# Editing a minibinder against the FdxN element excision controlling factor protein

The target is the FdxN element excision controlling factor protein from Bacteroidota: MSEKRERYRQILLDLLQQWAAYTPVNLSEAEGQIIADLQRDHFQLVRLGWQGDAFVHNTVFHFDIKEDGKIWIQANWTDTDIAADLVSRGVEKNDIVLGFQPPRYRPYTGYATA

The starting minibinder is: SIPSDEQTEIIVRKMMKGKTREEKEEALEVFYDILMALIAAGDPKYDDIKKVLTTIVKTLLKLLAPQGDSDNV

Modelled complex:
């Protein structure tokens, strides 16, 4: 396991823990759950539970670390630019792929294409 | 005269204010297709407009970087 890959793992876990601990006022009854496969480097934050009469069950984030060590943002259902947040935490721009964007748009995102 | 990158970003953000994600994605597709058509044409007289279109596409992708809105988080 490379030193960089372990750093990226810790960055993702720290980010997910921070967001799981945050309870928005309008979602106070729904919980955040971190679901991670540490052997394959799949990381999710899910929000779930009843908020009044509405059942909430949504992916908030989904990150993968691929075999080449790049972080793929597969889902970001917040209003936050999480790729920029990863850069501020020490992830290189060229190690980030916006996986939810079609490949044809990725050259224009400022991140890696694959 | 051609707007600067900063002026273009301001205009795009104003145009997109209050738009849904679907409306922003539709705008991105239109501007991307125009940009690809001008790249394929290969005529240097369009170099300035291609620069503006590139900035429009980049700005729309920044606006689409989060998939949610403030109501979801």
């Amino acid at each position: 396991m490379s030193e960089k890959r372990e750093r990226y793992r810790q960055i993702l876990l720290d980010l997910l823990q921070q967001w799981a601990a945050y309870t928005p006022v309008n979602l106070s009854e729904a919980e955040g759950q971190i679901i991670a496969d540490l052997q394959r480097d799949h990381f999710q934050l899910v929000r779930l539970g009843w908020q009044g009469d509405a059942f909430v069950h949504n992916t908030v984030f989904h990150f993968d670390i691929k075999e080449d060590g790049k972080i793929w943002i597969q889902a970001n259902w917040t209003d936050t630019d999480i790729a920029a947040d990863l850069v501020s935490r020490g992830v290189e721009k060229n190690d980030i792929v916006l996986g939810f964007q079609p490949p044809r748009y990725r050259p224009y995102t400022g991140y890696a294409t694959a | 005269s051609i707007p600067s990158d900063e002026q273009t970003e301001i205009i795009v953000r104003k145009m997109m204010k209050g738009k849904t994600r679907e409306e922003k994605e539709e705008a991105l597709e239109v501007f991307y297709d125009i940009l690809m058509a001008l790249i394929a044409a290969g005529d240097p007289k369009y170099d300035d407009i291609k620069k503006v279109l590139t900035t429009i596409v980049k700005t729309l992708l920044k606006l689409l970087a989060p998939q949610g809105d403030s109501d979801n988080v």

Every structure and binding outcome here is computed, and none has been measured.

## 1. Would the M36Q variant be predicted to bind more weakly or more strongly than the starting design?

More strongly, most likely. In the binder's second helix, Met36 packs against the target's Tyr108, and glutamine replaces that packing with a hydrogen bond. The binder's C-terminal tail also shifts: Asp69 forms a backbone hydrogen bond with target Trp77, though near the like-charged target Asp79, and Ser70 meets target Trp19. The contacts don't settle which change matters. This variant becomes the running best.

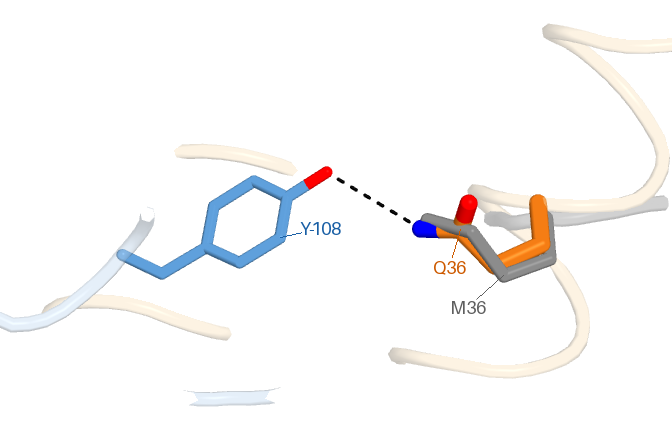
M36Q beside target Tyr108, with the old side chain in gray, the new one in orange and target residues in blue. The close-ups each come from a single predicted structure, whose polar contacts are dashed; the text follows the consensus of the predictions, so the two can differ.

## 2. Up, down or flat: where does P66F take predicted binding?

Up. Pro66, in the binder's tail, rests on the target's Asp79 and Thr80. Phenylalanine keeps both and reaches Thr78, so its broad ring probably covers this target loop better. Binder Leu64 gains a backbone hydrogen bond to target Gln101, while the new contacts of binder Asp69 and Ser70 disappear. P66F is carried forward.

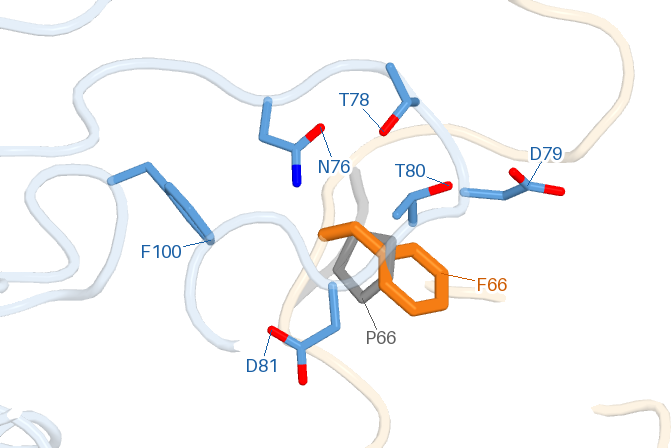
P66F with target Asn76, Thr78, Asp79, Thr80, Asp81 and Phe100.

## 3. Is predicted binding diminished in the R21L/T54V variant?

No, it is enhanced. Arg21, in the binder's second helix, only grazes the target's Phe100 and Gln101, and leucine makes no lasting contact. In the third helix, Val54 packs on target Tyr108 as threonine did, with a methyl in place of the hydroxyl, which may suit an aromatic neighbor. Binder Leu61 now reaches target Thr109, and binder Val73 adds packing on target Trp77 and a backbone hydrogen bond to target Arg47. Neither edit can take the credit alone, and both join the running best.

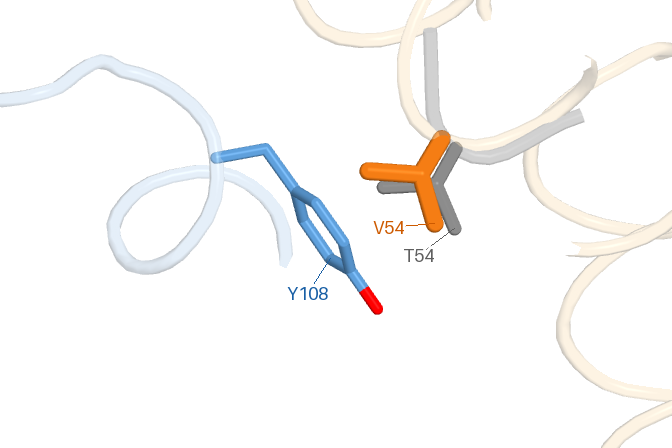
T54V beside target Tyr108.

## 4. Does the G68L/V73Y variant show higher predicted affinity than the running best?

No, lower. In the binder's tail, Leu68 keeps glycine's backbone hydrogen bond with the target's Thr78 and adds packing on Trp77 and Thr78. Binder residue 73, however, leaves its site. Valine lies against target Val60, Trp77 and Thr78 and bonds to Arg47, whereas tyrosine moves to target Trp19, Tyr22 and Pro24. The ring may be too large for the original spot, though either edit could be responsible. Both are dropped.

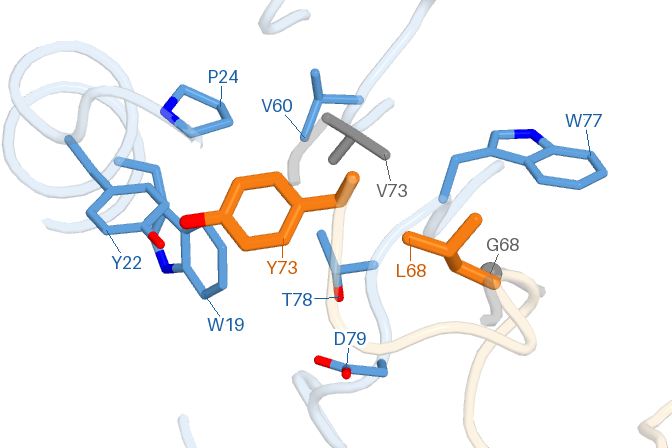
G68L/V73Y with target Trp19, Tyr22, Pro24, Val60, Trp77, Thr78 and Asp79.

## 5. What is the expected affinity change for L61F?

A large decrease. Leu61, in the binder's third helix, packs on the target's Tyr105, Tyr108 and Thr109. Phenylalanine keeps these and adds target Gln101, but binder Val54 loses touch with Tyr108. The bulkier ring plausibly props the helix away from the surface it needs to lie against. Leucine stays.

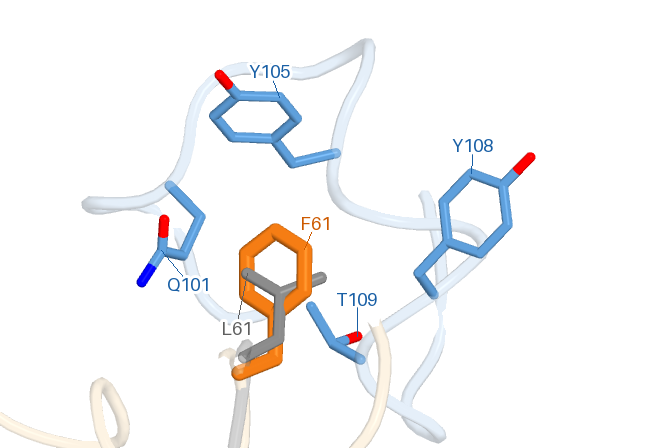
L61F with target Gln101, Tyr105, Tyr108 and Thr109.

## 6. Is L64F expected to raise or reduce affinity?

It is expected to reduce it sharply. Leu64, at the end of the binder's third helix, makes a backbone hydrogen bond to the target's Gln101. Phenylalanine keeps the bond and adds no packing, while binder Leu61 loses target Thr109. The ring may disturb how the helix sits, but so small a change in contacts hardly explains the drop. The edit is discarded.

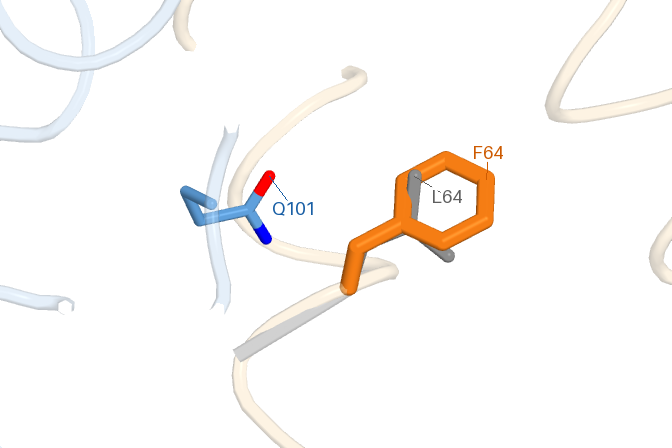
L64F beside target Gln101.

## 7. Would the D69N variant be predicted to bind more weakly or more strongly than the running best?

Probably neither; the two are roughly equal. Asp69, in the binder's tail, only brushes the target's Asp79. Asparagine removes the negative charge and makes a backbone hydrogen bond with target Trp77. Both sound useful, but the acids may be too loosely associated for their repulsion to cost much. The running best keeps Asp69.

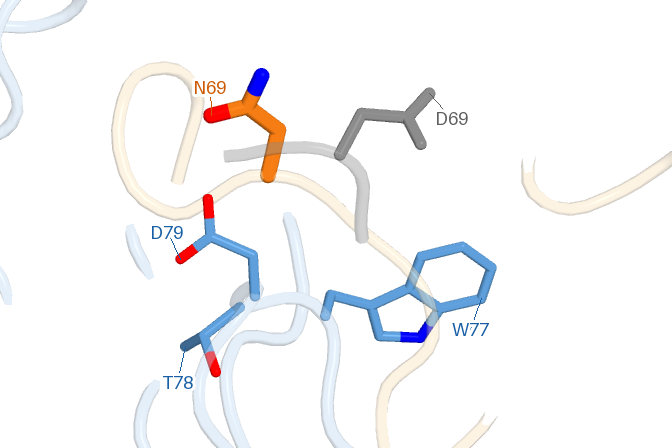
D69N with target Trp77, Thr78 and Asp79.

## 8. Does L28Y send predicted binding up, down or nowhere?

Far down. Leu28, in the binder's second helix, packs against the target's Tyr105. With tyrosine there, the binder can no longer be placed reliably on the target, so there are no new contacts to interpret. One reasonable guess is that the space fits leucine but not a longer ring with a polar tip. Leu28 remains.

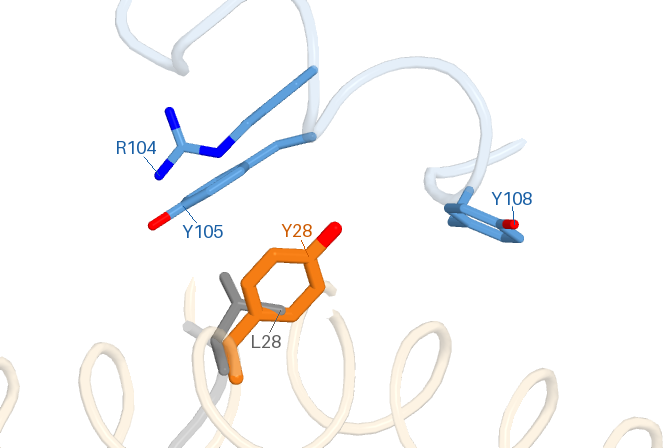
L28Y with target Arg104, Tyr105 and Tyr108.

## 9. Is binding expected to be diminished in the A65V/F66I variant?

Yes, diminished. At the start of the binder's tail, Val65 keeps alanine's contact with the target's Asp81 and adds Leu98. Ile66 still touches target Asp79 and Thr80 but gives up Thr78, and binder Val73 loses target Trp77. Branched side chains may fit this stretch less well than alanine and a flat ring, although their effects can't be separated here. Neither is kept.

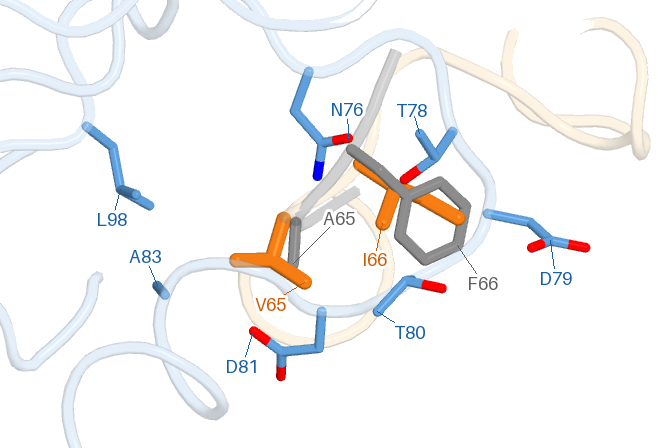
A65V/F66I with target Asn76, Thr78, Asp79, Thr80, Asp81, Ala83 and Leu98.

## 10. Does the K58V variant have better predicted affinity than the running best?

No, it is comparable. Lys58, in the binder's third helix, packs on the target's Tyr108, and valine does the same. This suggests that the contact needs only some hydrocarbon, with little owed to lysine's charge or length. The running best is unchanged.

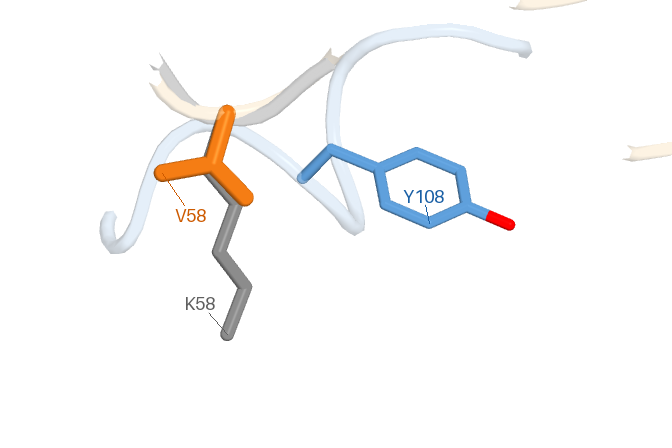
K58V beside target Tyr108.

## 11. What change in affinity is expected for Q67Y/S70I?

A steep decrease. Gln67, in the binder's tail, hydrogen bonds to the backbone of the target's Asn76 and packs on Asn76, Trp77 and Phe100. Tyrosine loses all of this and only skims target Thr78. Ile70 packs on target Trp19, Tyr22 and Asp79, where serine made little contact.

Binder Phe66 gains target Asp81, but binder Leu61, Leu64 and Ala65 lose their links to target Thr109, Gln101 and Asp81, respectively. The tail seems to have traded a specific anchor for less useful packing, and the pair is set aside.

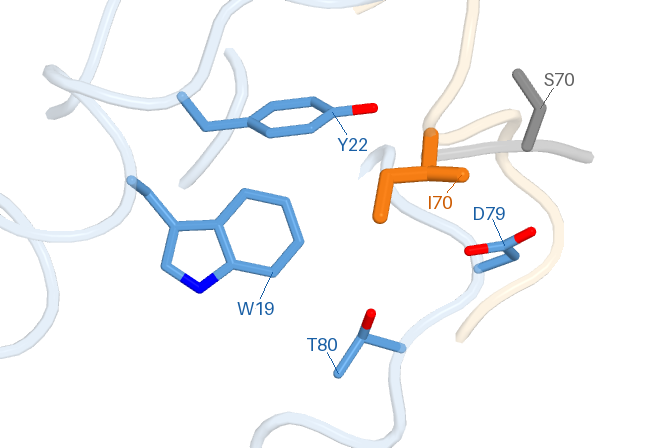
S70I with target Trp19, Tyr22, Asp79 and Thr80.

## 12. Is Q36M/F66P expected to strengthen or weaken binding?

It is expected to weaken it greatly. These edits restore two starting residues while leaving binder Leu21 and Val54 in place. In the running best, Gln36 hydrogen bonds to the target's Tyr108 and Phe66 covers target Thr78 through Thr80; without them, no dependable binding arrangement emerges. The result agrees with the first two variants but doesn't show which reversal costs more. Gln36 and Phe66 stay.

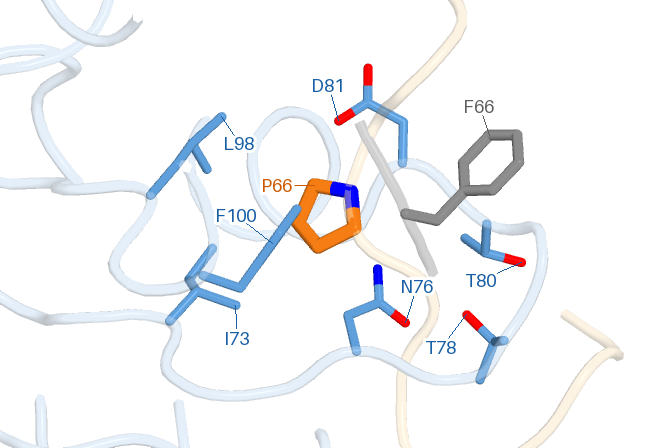
F66P, with the variant laid onto the earlier design's pose, beside target Ile73, Asn76, Thr78, Thr80, Asp81, Leu98 and Phe100.

## 13. Would the A65L variant be modelled as a weaker or a stronger binder than the running best?

Much weaker, most likely. Binder Ala65 packs on the target's Asp81. Leucine keeps that contact and adds a backbone hydrogen bond to target Asn76, so the contacts don't account for the loss. Together with the Val65 variant, this hints that the turn out of the third helix prefers a small residue. Alanine is retained.

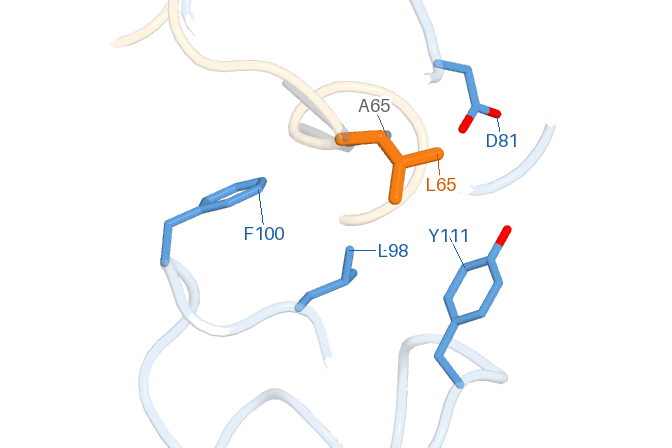
A65L with target Asp81, Leu98, Phe100 and Tyr111.

## 14. Up, down or flat: how does Q36V affect predicted binding?

Flat. Valine gives up the hydrogen bond from binder Gln36 to the target's Tyr108 and makes no consistent contact of its own. That bond therefore looks dispensable, and the gain from M36Q may have owed more to removing methionine than to adding glutamine. The running best keeps Gln36.

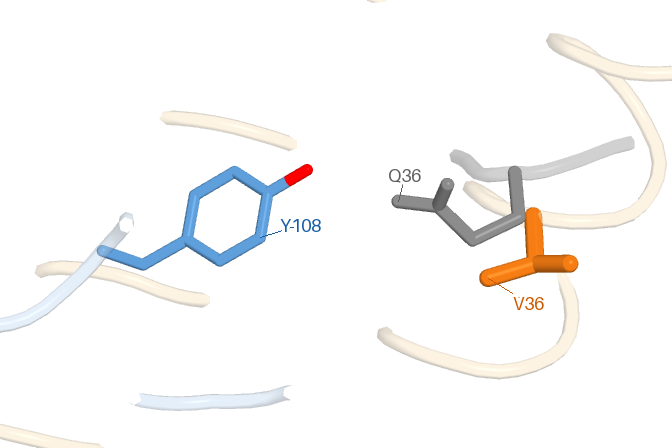
Q36V beside target Tyr108.

## 15. Is predicted binding diminished by Q67Y alone?

Yes, severely. Binder Tyr67 keeps the backbone-to-backbone hydrogen bond with the target's Asn76 and still packs on Trp77 and Phe100. It loses glutamine's additional bond to the Asn76 backbone, along with the packing on that residue. Binder Ser70 gains target Trp19, while binder Ala65 loses target Asp81. Tyrosine is thus costly even without S70I, probably because a ring cannot stand in for a slender amide. Gln67 stays.

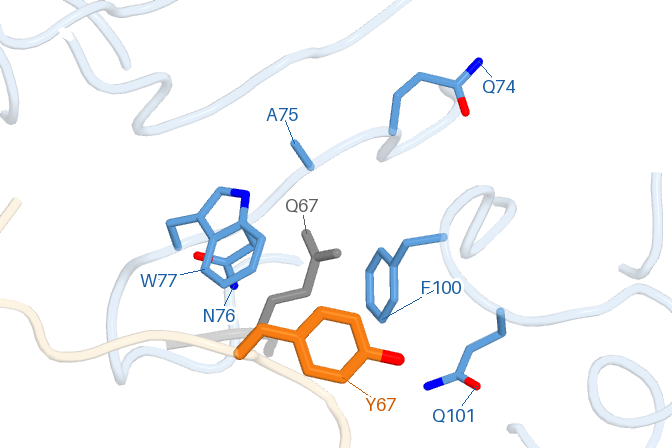
Q67Y with target Gln74, Ala75, Asn76, Trp77, Phe100 and Gln101.

## 16. Does the F66L variant improve on the predicted affinity of the running best?

No, it falls far short. Binder Leu66 touches the target's Asp79, Thr80 and Asp81 but misses Thr78, as proline and isoleucine did. The interface also rearranges. Binder Leu21, Ala65 and Ser70 pick up target Trp77, Phe100 and Trp19, while binder Leu61, Leu64 and Ala65 lose target Thr109, Gln101 and Asp81. Hydrophobicity alone appears insufficient without the ring's shape and reach, and Phe66 is kept.

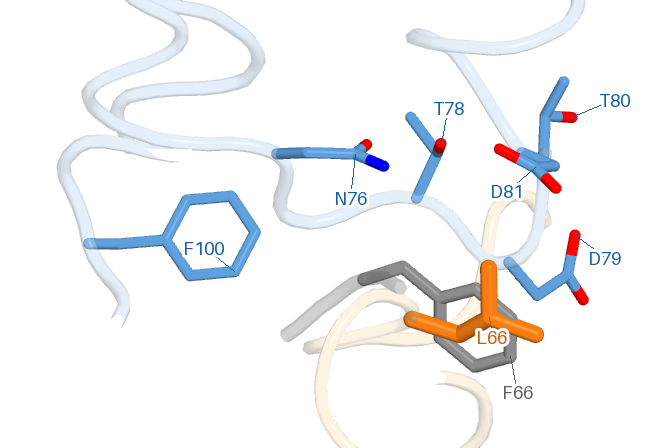
F66L with target Asn76, Thr78, Asp79, Thr80, Asp81 and Phe100.

## 17. How is Q67A/S70A expected to change affinity?

It brings a large predicted decrease. Binder Ala67 keeps the backbone pairing with the target's Asn76 and still touches Trp77, but loses the extra hydrogen bond and the packing on Asn76 and Phe100. Binder Ala70, like serine, hardly meets the target.

Nearby, binder Leu61 swaps target Thr109 for Gln101, Phe66 swaps target Thr78 for Asp81, and Ala65 loses Asp81. The missing glutamine is the likelier cause, though this variant doesn't isolate it. Both edits are dropped.

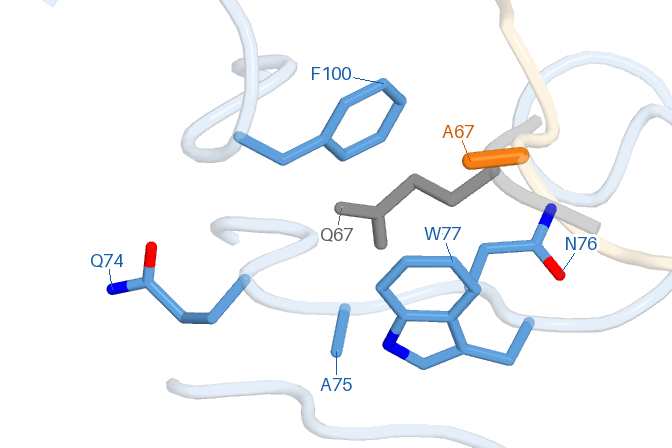
Q67A with target Gln74, Ala75, Asn76, Trp77 and Phe100.

## 18. Is V57D/D71N expected to enhance or reduce affinity?

It is expected to reduce it heavily. Val57, in the binder's third helix, packs on the target's Tyr108, while Asp71 in the tail only grazes target Tyr22 and Pro24. The variant has no trustworthy placement on the target. A charge pushed into the hydrophobic packing around Tyr108 is the more plausible cause, but D71N cannot be ruled out. Neither is carried forward.

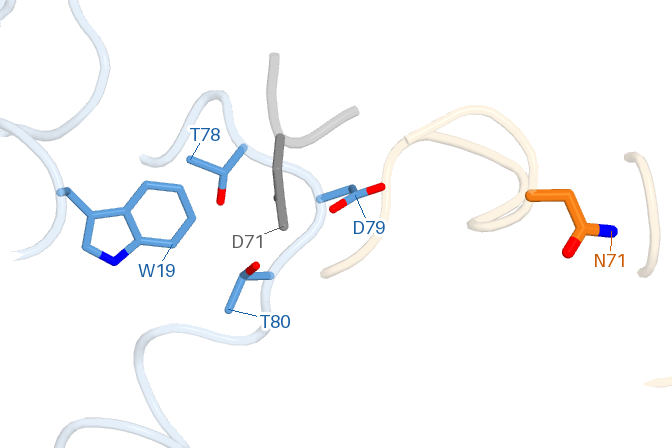
D71N, with the variant laid onto the earlier design's pose, beside target Trp19, Thr78, Asp79 and Thr80.

## The final design and what the target wants

The best design overall comes from variant 3 and carries R21L/M36Q/T54V/P66F. It is predicted to bind far better than the start, with a confidently modelled interface.

Its sequence is: SIPSDEQTEIIVRKMMKGKTLEEKEEALEVFYDILQALIAAGDPKYDDIKKVLVTIVKTLLKLLAFQGDSDNV

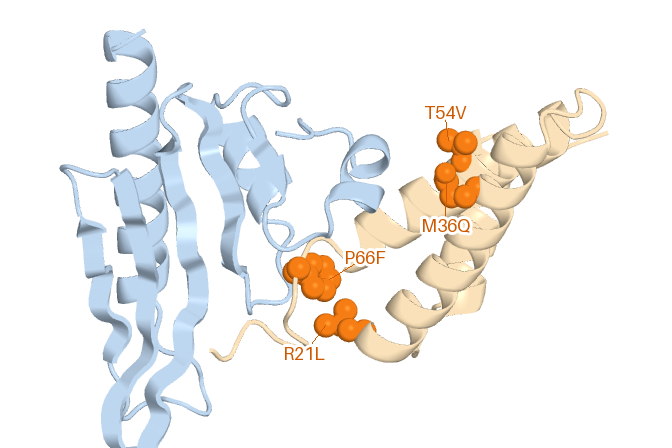
The whole final complex, with the target in pale blue, the binder in pale orange and side chains that differ from the start as orange spheres.

The predictions favor a binder that holds two parts of the target. The first is the helical patch around target Tyr105 and Tyr108, covered by binder Leu28, Tyr32, Leu35, Val54, Val57, Lys58 and Leu61. It suits snug hydrophobic packing, with leucine preferred to an aromatic ring at 28, 61 and nearby 64, and probably no charge at 57. Other positions are more forgiving: 58 takes lysine or valine, and 36 takes glutamine or valine, with methionine less favored.

The second is the target loop from Asn76 to Asp81, which the binder's tail follows. Here the predictions favor a small residue at 65, phenylalanine at 66 and glutamine at 67 to bond with the target backbone. Gly68 and Val73 are best kept, though they were only changed together, while 69 accepts aspartate or asparagine.

Above all, the predictions argue against adding bulk just to gain contacts. Several larger side chains touch more of the target and still give weaker modelled binding.